Redesigning an antibody Fv against riboflavin synthase

The target is riboflavin synthase, the enzyme that catalyses the last step of riboflavin (vitamin B2) synthesis. The binder covers a surface built largely from loops. Tyr26 to Leu30 and Leu78 to Ile84 form its centre, Asp32 and Arg79 give it charge, and Met1, Leu88, Leu175 and Tyr203 add greasy patches at the side. In the starting design the heavy chain (VH) lies over Ile84, Leu88 and Tyr80, while the light chain (VL) grips Cys27, Asn29, Asp32 and Arg79. No experiment was done: structures and binding outcomes alike are computed. Residues are numbered sequentially along each chain, and "the baseline" means the best design so far.

Target sequence: MFNGLIREIAKVQSYQNNTLSLKAKYCPNLGDSIAVNGACLSVTKLYEGGFEVELSRESRTHIVIENLKDKVHIEPALRYGDRIDGHLMQGHIDFIGTLEKIQKDENGVDFYISLPKEAMKFMAEKGSIGVDGVSLTINEILKNGIRLTIIPITFKETLFKDYQVGRKINIESDLLARYIYAQLQGKNKGLSWEEVERISYLY
Starting design: VH: QVQLQESGPGLVKPSETLSLTCAVSGYSNGIGYLFGWIRQPPGKGLEWIGSIFIIGIPFYNPSLKSRVTISVDTSKNQFSLKLSSVTAADTAVYYCAGLDQLTTENENWGQGTLVTVSS VL: QSVLTQPPSVSAAPGQKVTISCSGSSSDLRYGHFSWYQQLPGTAPKRLIYDNSKRPSGIPDRFSGSKSGTSATLGITGLQTGDEADYYCGTSDDKMHLVFGGGTKLEIK

Predicted complex (target, then binder):
């Protein structure tokens, strides 16, 4: 489980043979779960000033491999007593989005991200979403995507400041939205207003 | 003011399943609520059994994992513990507890309930 | 599996001060948040310290906590007879697993 609050921007030393070698200040242990651009990966090797993680076959089919160069976001798995300032994330990437437009203004930076059709059912205004491991709030639902407003501190402290239009992005849909969608399919389409409100208050 | 109260049978036969419920009141909404079960054998220390986020994601003590199930029923404001195949070594006071991981300051414990495993 | 080791007992006179140590066995505890608990006879544990050194509201400042690496220390000053209890440290490893120390009995003599 993860919070969607990046601990560190790590440098990529190499990506070869499904193994990602990172230089980072964070010192994990073997077998630790670390989210890399939002994808939960396991630490397989330690060395001074860095570590390696291994990508499973499943991970390789769901994440943006071409972004495993230069720099990546990392976040260690949650511990008891860690603050949850974002939202709960599994580190399971379920969609790949594309950054279509960047609009800067005095109040922040808007990202316009196109999404696959099947992803749109999990999107809600003011809902949560994981974007390359960063917990963000959806500001607007578009026909084939979403708009996100990134506040200045988040823009500065993440790789978002370096993103360019056309970047492919790891997307994790909100676990609560997936739970609600599954309940609507299983119970029939007629969840009561009280049930929807109760589930929404879990946030 | 989050309040927690354990309930369940005080006596369980060996090889059967220990089943406890924790009733939770006074919590506000928040996906970051983490609930847990901790036990204390008579005259001994605290042992963490497992925890669960209110959205149903559990964590278990590796020494107990094969026998433990923790679940949440948000419609009843309850979470539960099931511990299978009990022995006399499972005799303990069982506590439920909760933490709001948004602030991390407030941790609340139930009063505890003694469960005795005896034939 | 990570272990927290505490002395079985400590003793001190009323008005004095005492420290209780908690030593972690594994680097898995390197980034853990330490808590300290007081358990009076016949009662549930009460948390005195969270996040290594912070006090919940209502806990007097004569209770203090600190962390160094995978180890922690509880300090109690101005000892009172009501402080006679069992004291436990607790923290999390890197997998959300909670670990408690074995407990320290504080005797006021």
């Amino acid at each position: 489980m993860f919070n969607g609050l990046i601990r560190e921007i790590a440098k990529v030393q190499s990506y070869q043979n499904n193994t990602l070698s990172l230089k980072a200040k964070y010192c994990p242990n073997l077998g630790d779960s670390i989210a890399v651009n939002g994808a939960c990966l396991s630490v397989t090797k330690l060395y001074e000033g860095g570590f390696e993680v291994e990508l499973s076959r499943e991970s390789r089919t769901h994440i943006v491999i071409e972004n495993l160069k230069d720099k990546v976001h990392i976040e260690p798995a949650l511990r008891y007593g860690d603050r949850i300032d974002g939202h709960l994330m599994q580190g399971h990437i379920d969609f790949i989005g594309t950054l279509e437009k960047i609009q800067k203004d005095e109040n922040g930076v808007d990202f316009y991200i196109s999404l696959p059709k099947e992803a749109m059912k999990f999107m809600a205004e003011k809902g949560s979403i994981g974007v390359d491991g960063v917990s963000l709030t959806i500001n607007e639902i578009l026909k084939n995507g979403i708009r996100l407003t990134i506040i200045p501190i988040t823009f500065k402290e993440t790789l978002f400041k370096d993103y360019q239009v056309g970047r492919k992005i790891n997307i994790e849909s909100d676990l609560l939205a997936r739970y609600i969608y599954a309940q609507l399919q299983g119970k029939n389409k007629g969840l009561s207003w009280e049930e929807v409100e109760r589930i929404s208050y879990l946030y | 003011q989050v309040q927690l109260q354990e309930s369940g049978p005080g006596l369980v036969k060996p090889s059967e399943t220990l089943s406890l419920t924790c009733a939770v009141s006074g919590y506000s909404n928040g996906i970051g609520y983490l609930f847990g079960w901790i036990r204390q054998p008579p005259g001994k220390g605290l042992e963490w059994i497992g925890s669960i986020f209110i959205i149903g994601i559990p964590f278990y003590n590796p020494s107990l994992k094969s026998r433990v199930t923790i679940s949440v029923d948000t419609s009843k404001n309850q979470f539960s513990l099931k511990l299978s195949s009990v022995t006399a070594a499972d005799t303990a006071v069982y506590y439920c507890a909760g933490l709001d991981q948004l602030t991390t300051e407030n941790e609340n414990w139930g009063q505890g309930t003694l469960v005795t495993v005896s034939s | 599996q990570s272990v927290l080791t505490q002395p079985p007992s400590v003793s001190a006179a009323p008005g004095q001060k005492v420290t209780i140590s908690c030593s972690g066995s594994s680097s898995d505890l390197r980034y853990g948040h330490f808590s300290w608990y007081q358990q009076l006879p016949g009662t549930a544990p009460k948390r005195l310290i969270y996040d290594n050194s912070k006090r919940p509201s209502g806990i007097p400042d004569r209770f203090s906590g600190s962390k160094s690496g995978t180890s922690a220390t509880l300090g109690i000053t101005g000892l009172q007879t009501g402080d006679e209890a069992d004291y436990y440290c607790g923290t999390s490893d890197d997998k959300m697993h909670l670990v408690f120390g074995g407990g320290t009995k504080l005797e006021i003599k």

1. The first design carried VH Phe53Leu/Gln101Leu. Its predicted affinity fell sharply, and the baseline stayed as it was. Phe53 had packed against target Ile84 and Leu88, while the Gln101 side chain hydrogen-bonded to the backbone of Asp82. The model could not place the new design reliably, so its contacts cannot be read. Leucine cannot make a side-chain hydrogen bond, which may have contributed, but the two changes were not separated.

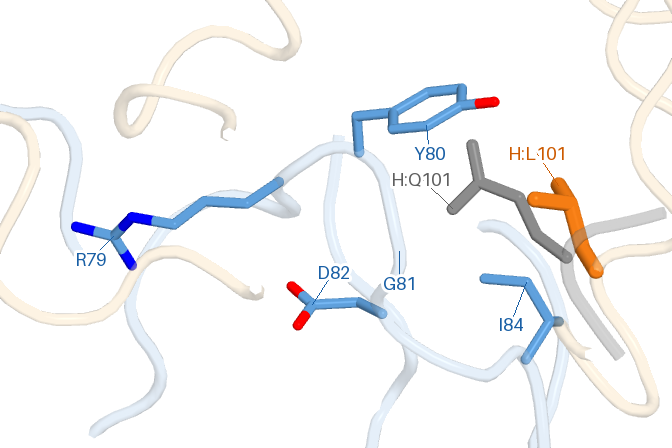
VH Gln101Leu, with the old side chain in gray, the new one in orange and target residues including Asp82 and Ile84 in blue. Here and below, any dashes link polar atoms that lie close in one sampled model; only those that persist from model to model count as bonds in the text.

2. Two VL changes came next, Gly32Arg/Met96Lys. This was a far poorer predicted binder and was not kept. Gly32 had sat lightly against target Arg79, and Met96 had packed on Leu78, Arg79 and Tyr80. Again no dependable placement emerged. Both changes put positive charge near Arg79, so repulsion is a reasonable inference.

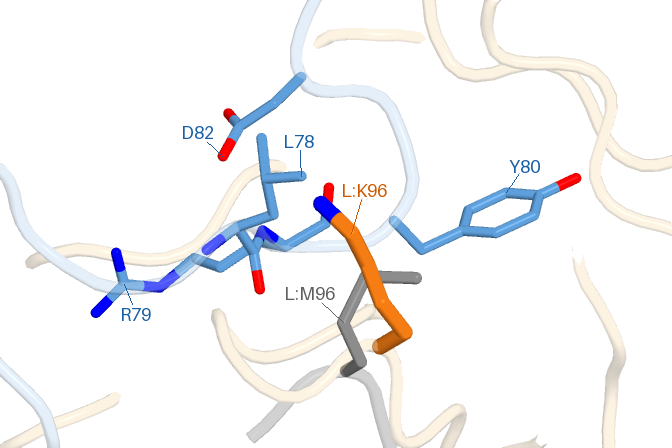
VL Met96Lys laid onto the earlier design's pose, near target Leu78, Arg79 and Tyr80.

3. VH Thr104Val was combined with VL His33Pro. The pair was predicted to improve binding and became the new baseline. Val104 kept the packing on target Gly81 and Arg83. Pro33 still touched Gly81 but gave up the histidine's hydrogen bond and packing with Asp82, while the backbone of VH Leu102 gained a hydrogen bond to Arg83. These contacts do not clearly explain the gain; a stiffer loop at Pro33 is one possibility.

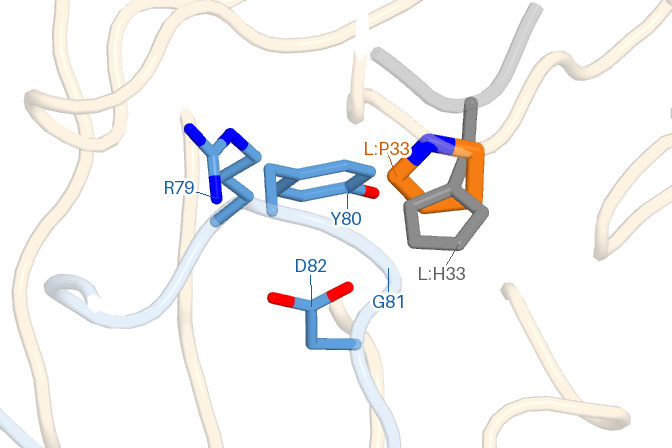
VL His33Pro beside target Arg79, Tyr80, Gly81 and Asp82.

4. With VH Ile31Tyr/VL Ser27Asn, predicted affinity was essentially unchanged, and the baseline was retained. Tyr31 kept the isoleucine's contacts with target Leu88, Leu202 and Tyr203 and added His87. Asn27 still bonded to Asn29, now through its backbone instead of its side chain. The old interactions were largely preserved, which probably accounts for the level result.

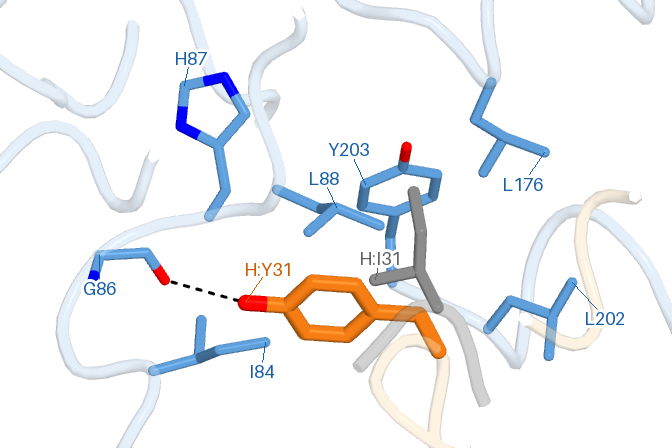
VH Ile31Tyr near target His87, Leu88, Leu202 and Tyr203.

5. The next design introduced two acids, VH Val104Glu and VL Gly32Glu. By the model it was much less likely to bind, and it was dropped. Val104 had packed on target Gly81 and Arg83, and Gly32 had lightly touched Arg79; no trustworthy pose replaced them. Nearby arginines might have been expected to welcome acids, so charge attraction alone does not explain the result. Burying two charged groups may have cost too much.

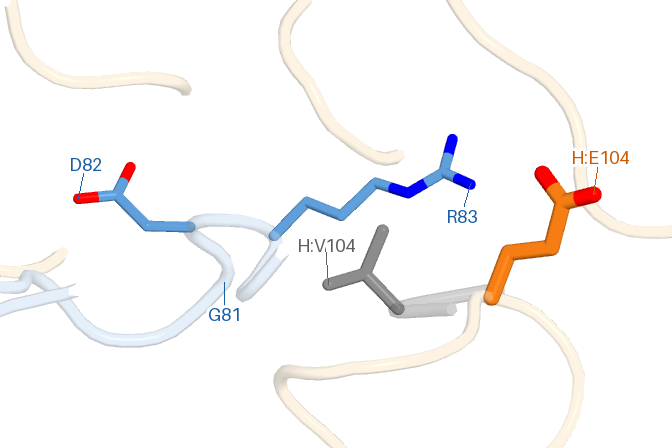
VH Val104Glu laid onto the earlier design's pose, near target Gly81, Asp82 and Arg83.

6. VH Phe53Tyr was tested alone. It was a better predicted binder and became the baseline. Tyr53 packed on target Leu88 just as phenylalanine had. Elsewhere, VH Ile55 gained Tyr179, while Ile31 lost Leu88 and the Leu102 backbone lost its bond to Arg83. The contact list does not account for the gain, though tyrosine's hydroxyl may suit a partly polar edge.

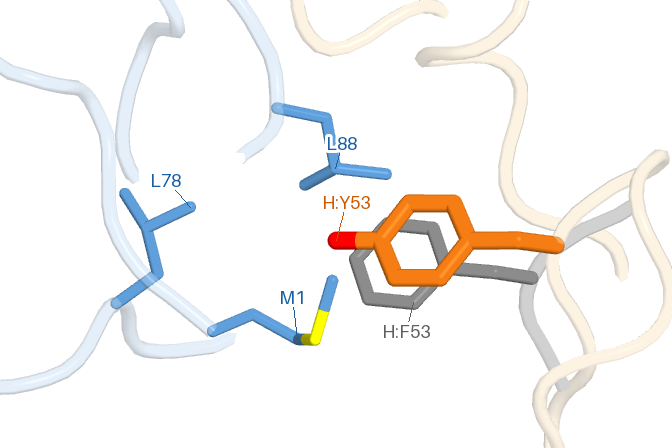
VH Phe53Tyr beside target Met1, Leu78 and Leu88.

7. VH Leu102Thr was paired with VL Tyr31His. Predicted binding held level, so neither change was carried forward. Leu102 had packed on target Ile84; Thr102 instead made a backbone hydrogen bond to Arg83. His31 reproduced the tyrosine's packing on Tyr26 and Arg79 and its side-chain bond to the backbone of Cys27. Both residues are aromatic and can hydrogen-bond, which plausibly explains the similar contacts.

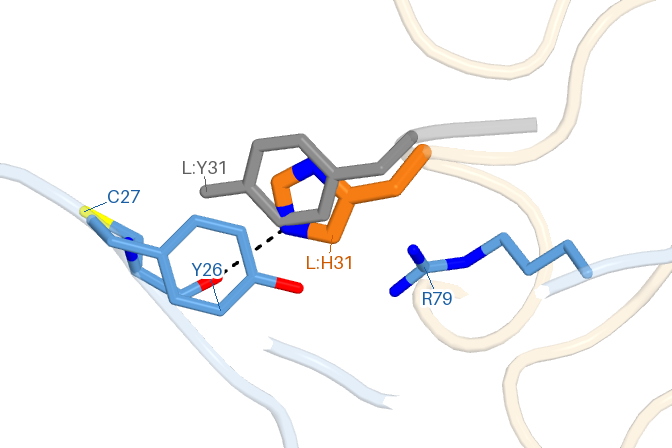
VL Tyr31His near target Tyr26, Cys27 and Arg79.

8. VL Ser92Tyr was a single change. It was predicted to impair binding severely, and the baseline stood. Ser92 had packed on target Arg79 and Tyr80, with its side chain hydrogen-bonded to the backbone of Tyr80. The model found no convincing arrangement for the tyrosine version. The likeliest reason is size: a large ring had to fit where a very small side chain had been.

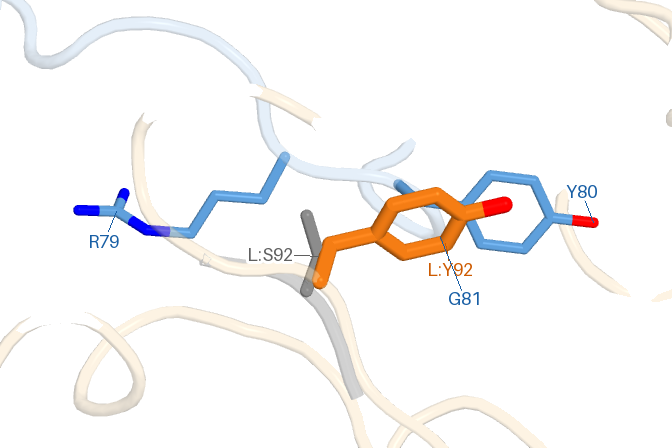
VL Ser92Tyr laid onto the earlier design's pose, near target Arg79, Tyr80 and Gly81.

9. VH Leu102Thr returned, this time with VL Asp94Glu. Predicted affinity rose, and both changes entered the baseline. Thr102 only grazed target Arg83 and Ile84. Glu94 stayed close to Asp32, an unfavourable pairing of like charges, but gained a salt bridge with Arg79 and a hydrogen bond to Tyr26. The longer acid's reach to Arg79 is a plausible source of the gain, although the pair was not split.

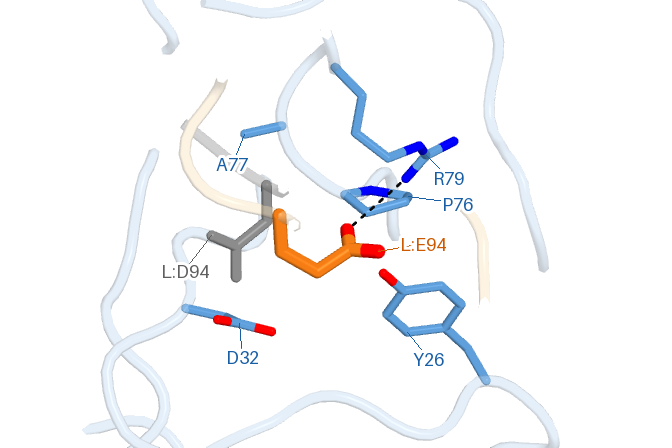
VL Asp94Glu near target Tyr26, Asp32 and Arg79.

10. In VH, Tyr27Leu/Glu107Gln left predicted binding about where it was, and the baseline did not move. Tyr27 had made no lasting contact with the target, whereas Leu27 packed on Trp193. Gln107 kept the hydrogen bond to Tyr80 that Glu107 had made. That bond evidently does not require a negative charge, which fits the small effect.

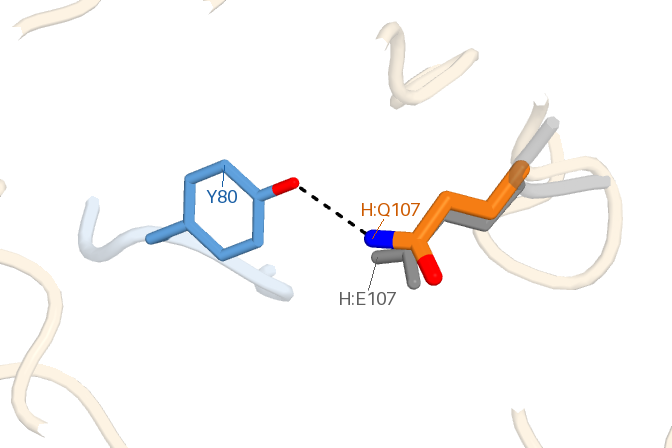
VH Glu107Gln facing target Tyr80.

11. VH Tyr53Arg, made alone, was a far poorer predicted binder and was rejected. Tyr53 had packed on target Met1 and Leu88; Arg53 kept Leu88 but lost Met1. A charged side chain is a poor match for this greasy patch, which probably explains much of the drop.

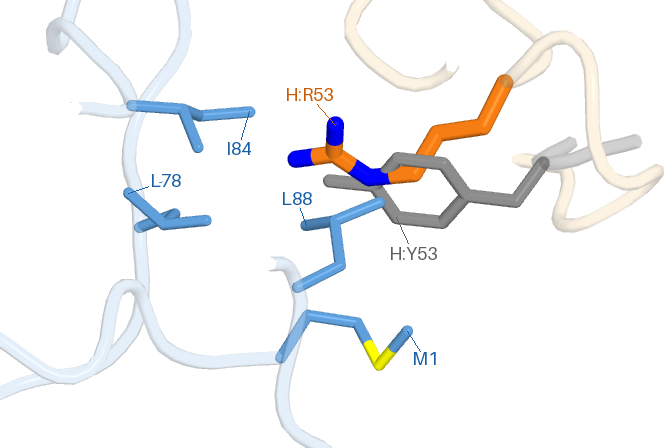
VH Tyr53Arg near target Met1, Ile84 and Leu88.

12. Two VH changes, Tyr53Phe/Phe59Met, made the design less likely to bind, by the model, so the baseline remained. Phe53 held target Leu88 but not Met1, and Met59 lost the light touch on Met1 that Phe59 had made. In VL, the Tyr31 backbone bond to Arg79 and the Glu94 bond to Tyr26 also disappeared. Weaker cover over Met1 may have contributed, with the share of each change unknown.

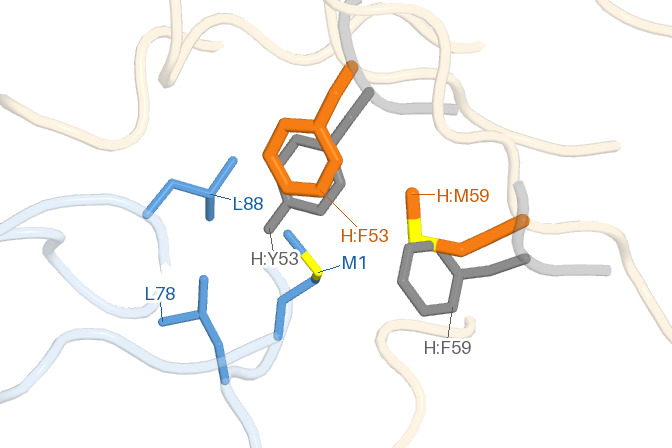
VH Tyr53Phe and Phe59Met near target Met1, Leu78 and Leu88.

13. VH Tyr27Phe and VL Tyr31Arg were tried together. The result was a poorer predicted binder, and it was set aside. Position 27 made no steady contact before or after. Arg31 kept the bond to the backbone of Cys27 and gained one to Tyr26, but lost the packing on Arg7 and Tyr26. It also sat close to Arg79, where like charges may have outweighed the new bonds, including a salt bridge from VL Asp28 to Arg79.

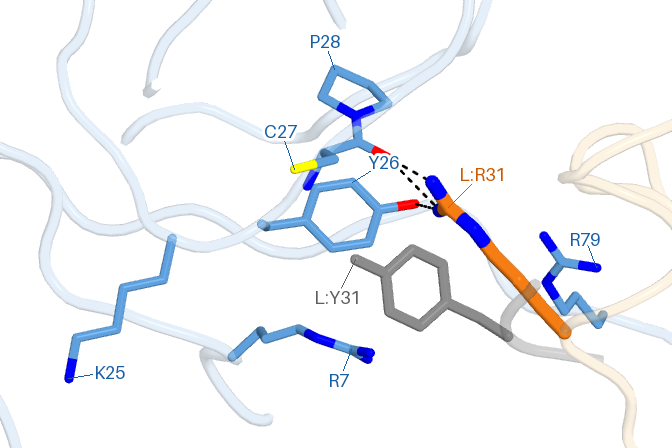
VL Tyr31Arg near target Arg7, Tyr26, Cys27 and Arg79.

14. VH Thr102Trp was joined with VL Lys95Asn. Predicted affinity fell, and the baseline was unchanged. Trp102 packed on target Ile84, where threonine had made only slight contact. Lys95 had formed a salt bridge with Asp32; Asn95 merely brushed Gly31 and Asp32. Losing that charge pairing is a plausible cause, though the tryptophan cannot be cleared.

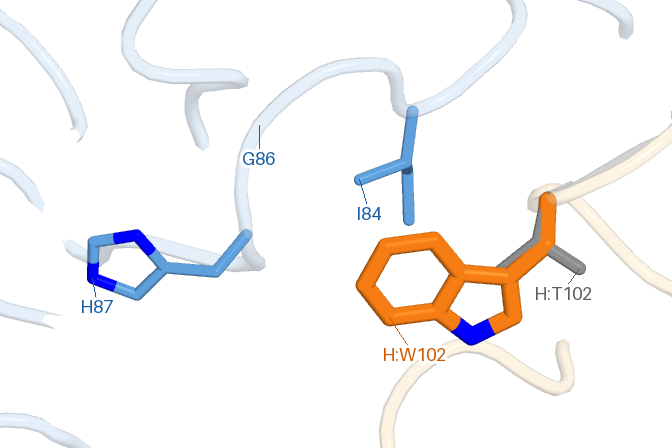
VH Thr102Trp near target Ile84, Gly86 and His87.

15. VH Ile31Pro/VL Gly32Asn was predicted to impair binding badly and went no further. Ile31 had packed on target Leu176, while Pro31 only skimmed Leu88 and Leu202. Asn32 gained a hydrogen bond to Arg79, yet VL Ser27 lost its bond to Asn29 and VL Tyr31 lost its packing and backbone bond at Arg79. One new polar contact probably could not offset those losses.

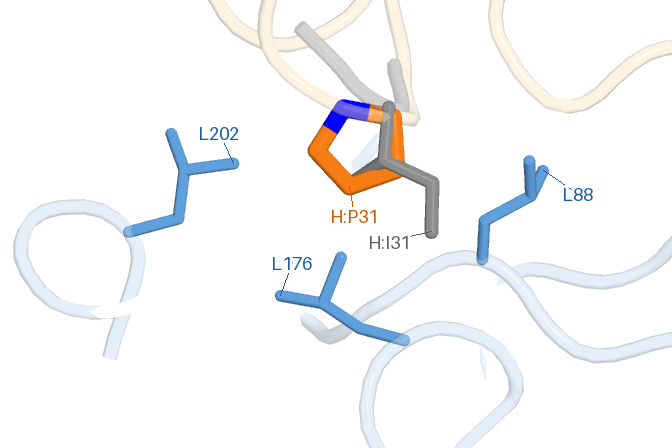
VH Ile31Pro near target Leu88, Leu176 and Leu202.

16. VH Gly32Asn was combined with VL Asp28Gln. This was a better predicted binder and became the baseline. Asn32 packed on target Ile84, which glycine had only touched. Gln28 packed on Asn29 and hydrogen-bonded to Asp32. Replacing an acid with a neutral amide near Asp32 is a sensible partial explanation. The gain came despite the loss of VH contacts with Met1 and the backbone of Arg79.

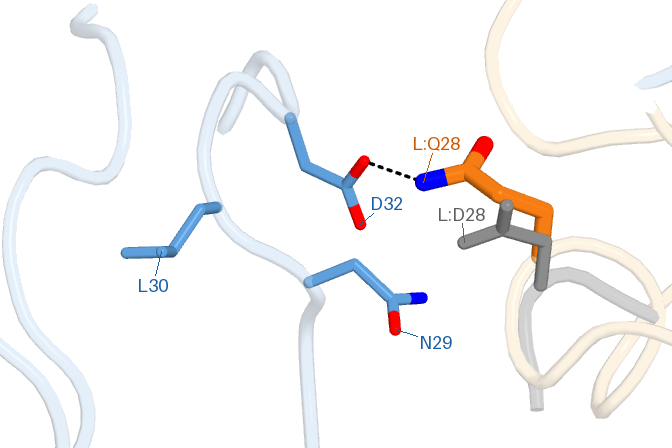
VL Asp28Gln near target Asn29, Leu30 and Asp32.

17. VH Tyr53Phe was paired with VL Tyr31His. Predicted affinity dropped, and the baseline was kept. Phe53 packed on target Ile84 as well as Leu88, and His31 matched the tyrosine's contacts. However, VH Ile31 lost Tyr203 and VL Gln28 lost its bond to Asp32. Those losses may matter, but the contacts do not settle which change was responsible.

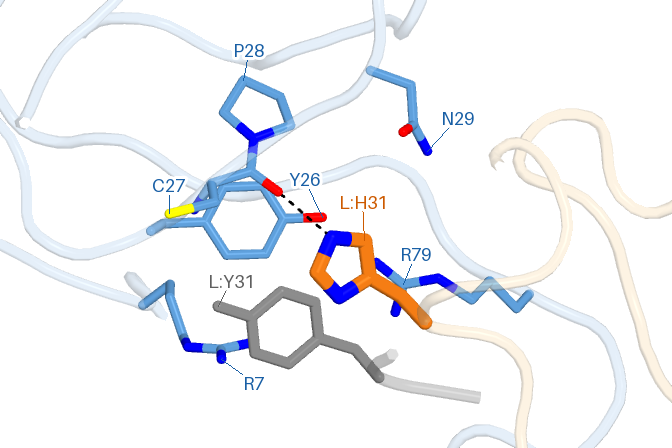
VL Tyr31His near target Tyr26, Cys27, Asn29 and Arg79.

The best design overall was therefore the one from trial 16, predicted to bind far better than the start. It carries VH Gly32Asn/Phe53Tyr/Leu102Thr/Thr104Val and VL Asp28Gln/His33Pro/Asp94Glu.

Final design: VH: QVQLQESGPGLVKPSETLSLTCAVSGYSNGINYLFGWIRQPPGKGLEWIGSIYIIGIPFYNPSLKSRVTISVDTSKNQFSLKLSSVTAADTAVYYCAGLDQTTVENENWGQGTLVTVSS VL: QSVLTQPPSVSAAPGQKVTISCSGSSSQLRYGPFSWYQQLPGTAPKRLIYDNSKRPSGIPDRFSGSKSGTSATLGITGLQTGDEADYYCGTSDEKMHLVFGGGTKLEIK

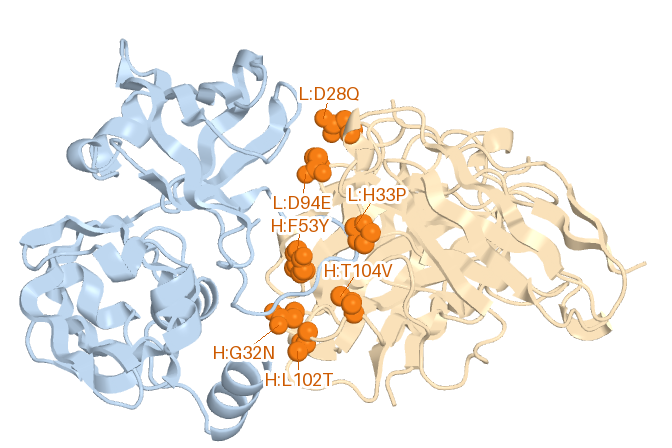
The whole final complex, with the target in pale blue, the binder in pale orange and the side chains that differ from the start as orange spheres.

What this target wants, according to the predictions, is a greasy VH side and a polar, carefully charged VL side. At VH 53, tyrosine is favored over phenylalanine, and arginine should be avoided; both points rest on single changes. VH 31 suits a hydrophobic or aromatic residue against Leu88 and Tyr203, while proline appeared only in a failed pair. VH 104 favors a small, uncharged residue, and VH Gln101 is worth keeping for its bonds to Asp82 and Ile84, though it was never tested alone. At VH 107, either glutamate or glutamine can hold Tyr80.

On VL, Ser92 should stay small, the clearest lesson on that chain. Glu94 can pair with Arg79 and Lys95 with Asp32, while a neutral amide at position 28 suits Asp32. Tyr31 looks safest as it is: histidine held level once and fell once, and arginine fell, always alongside another change. Gly32 is best left alone, since arginine, glutamate and asparagine all sat in designs that fared far worse, again never in isolation. Above all, the predictions favor keeping added positive charge away from Arg79 and bulk out of tight spots.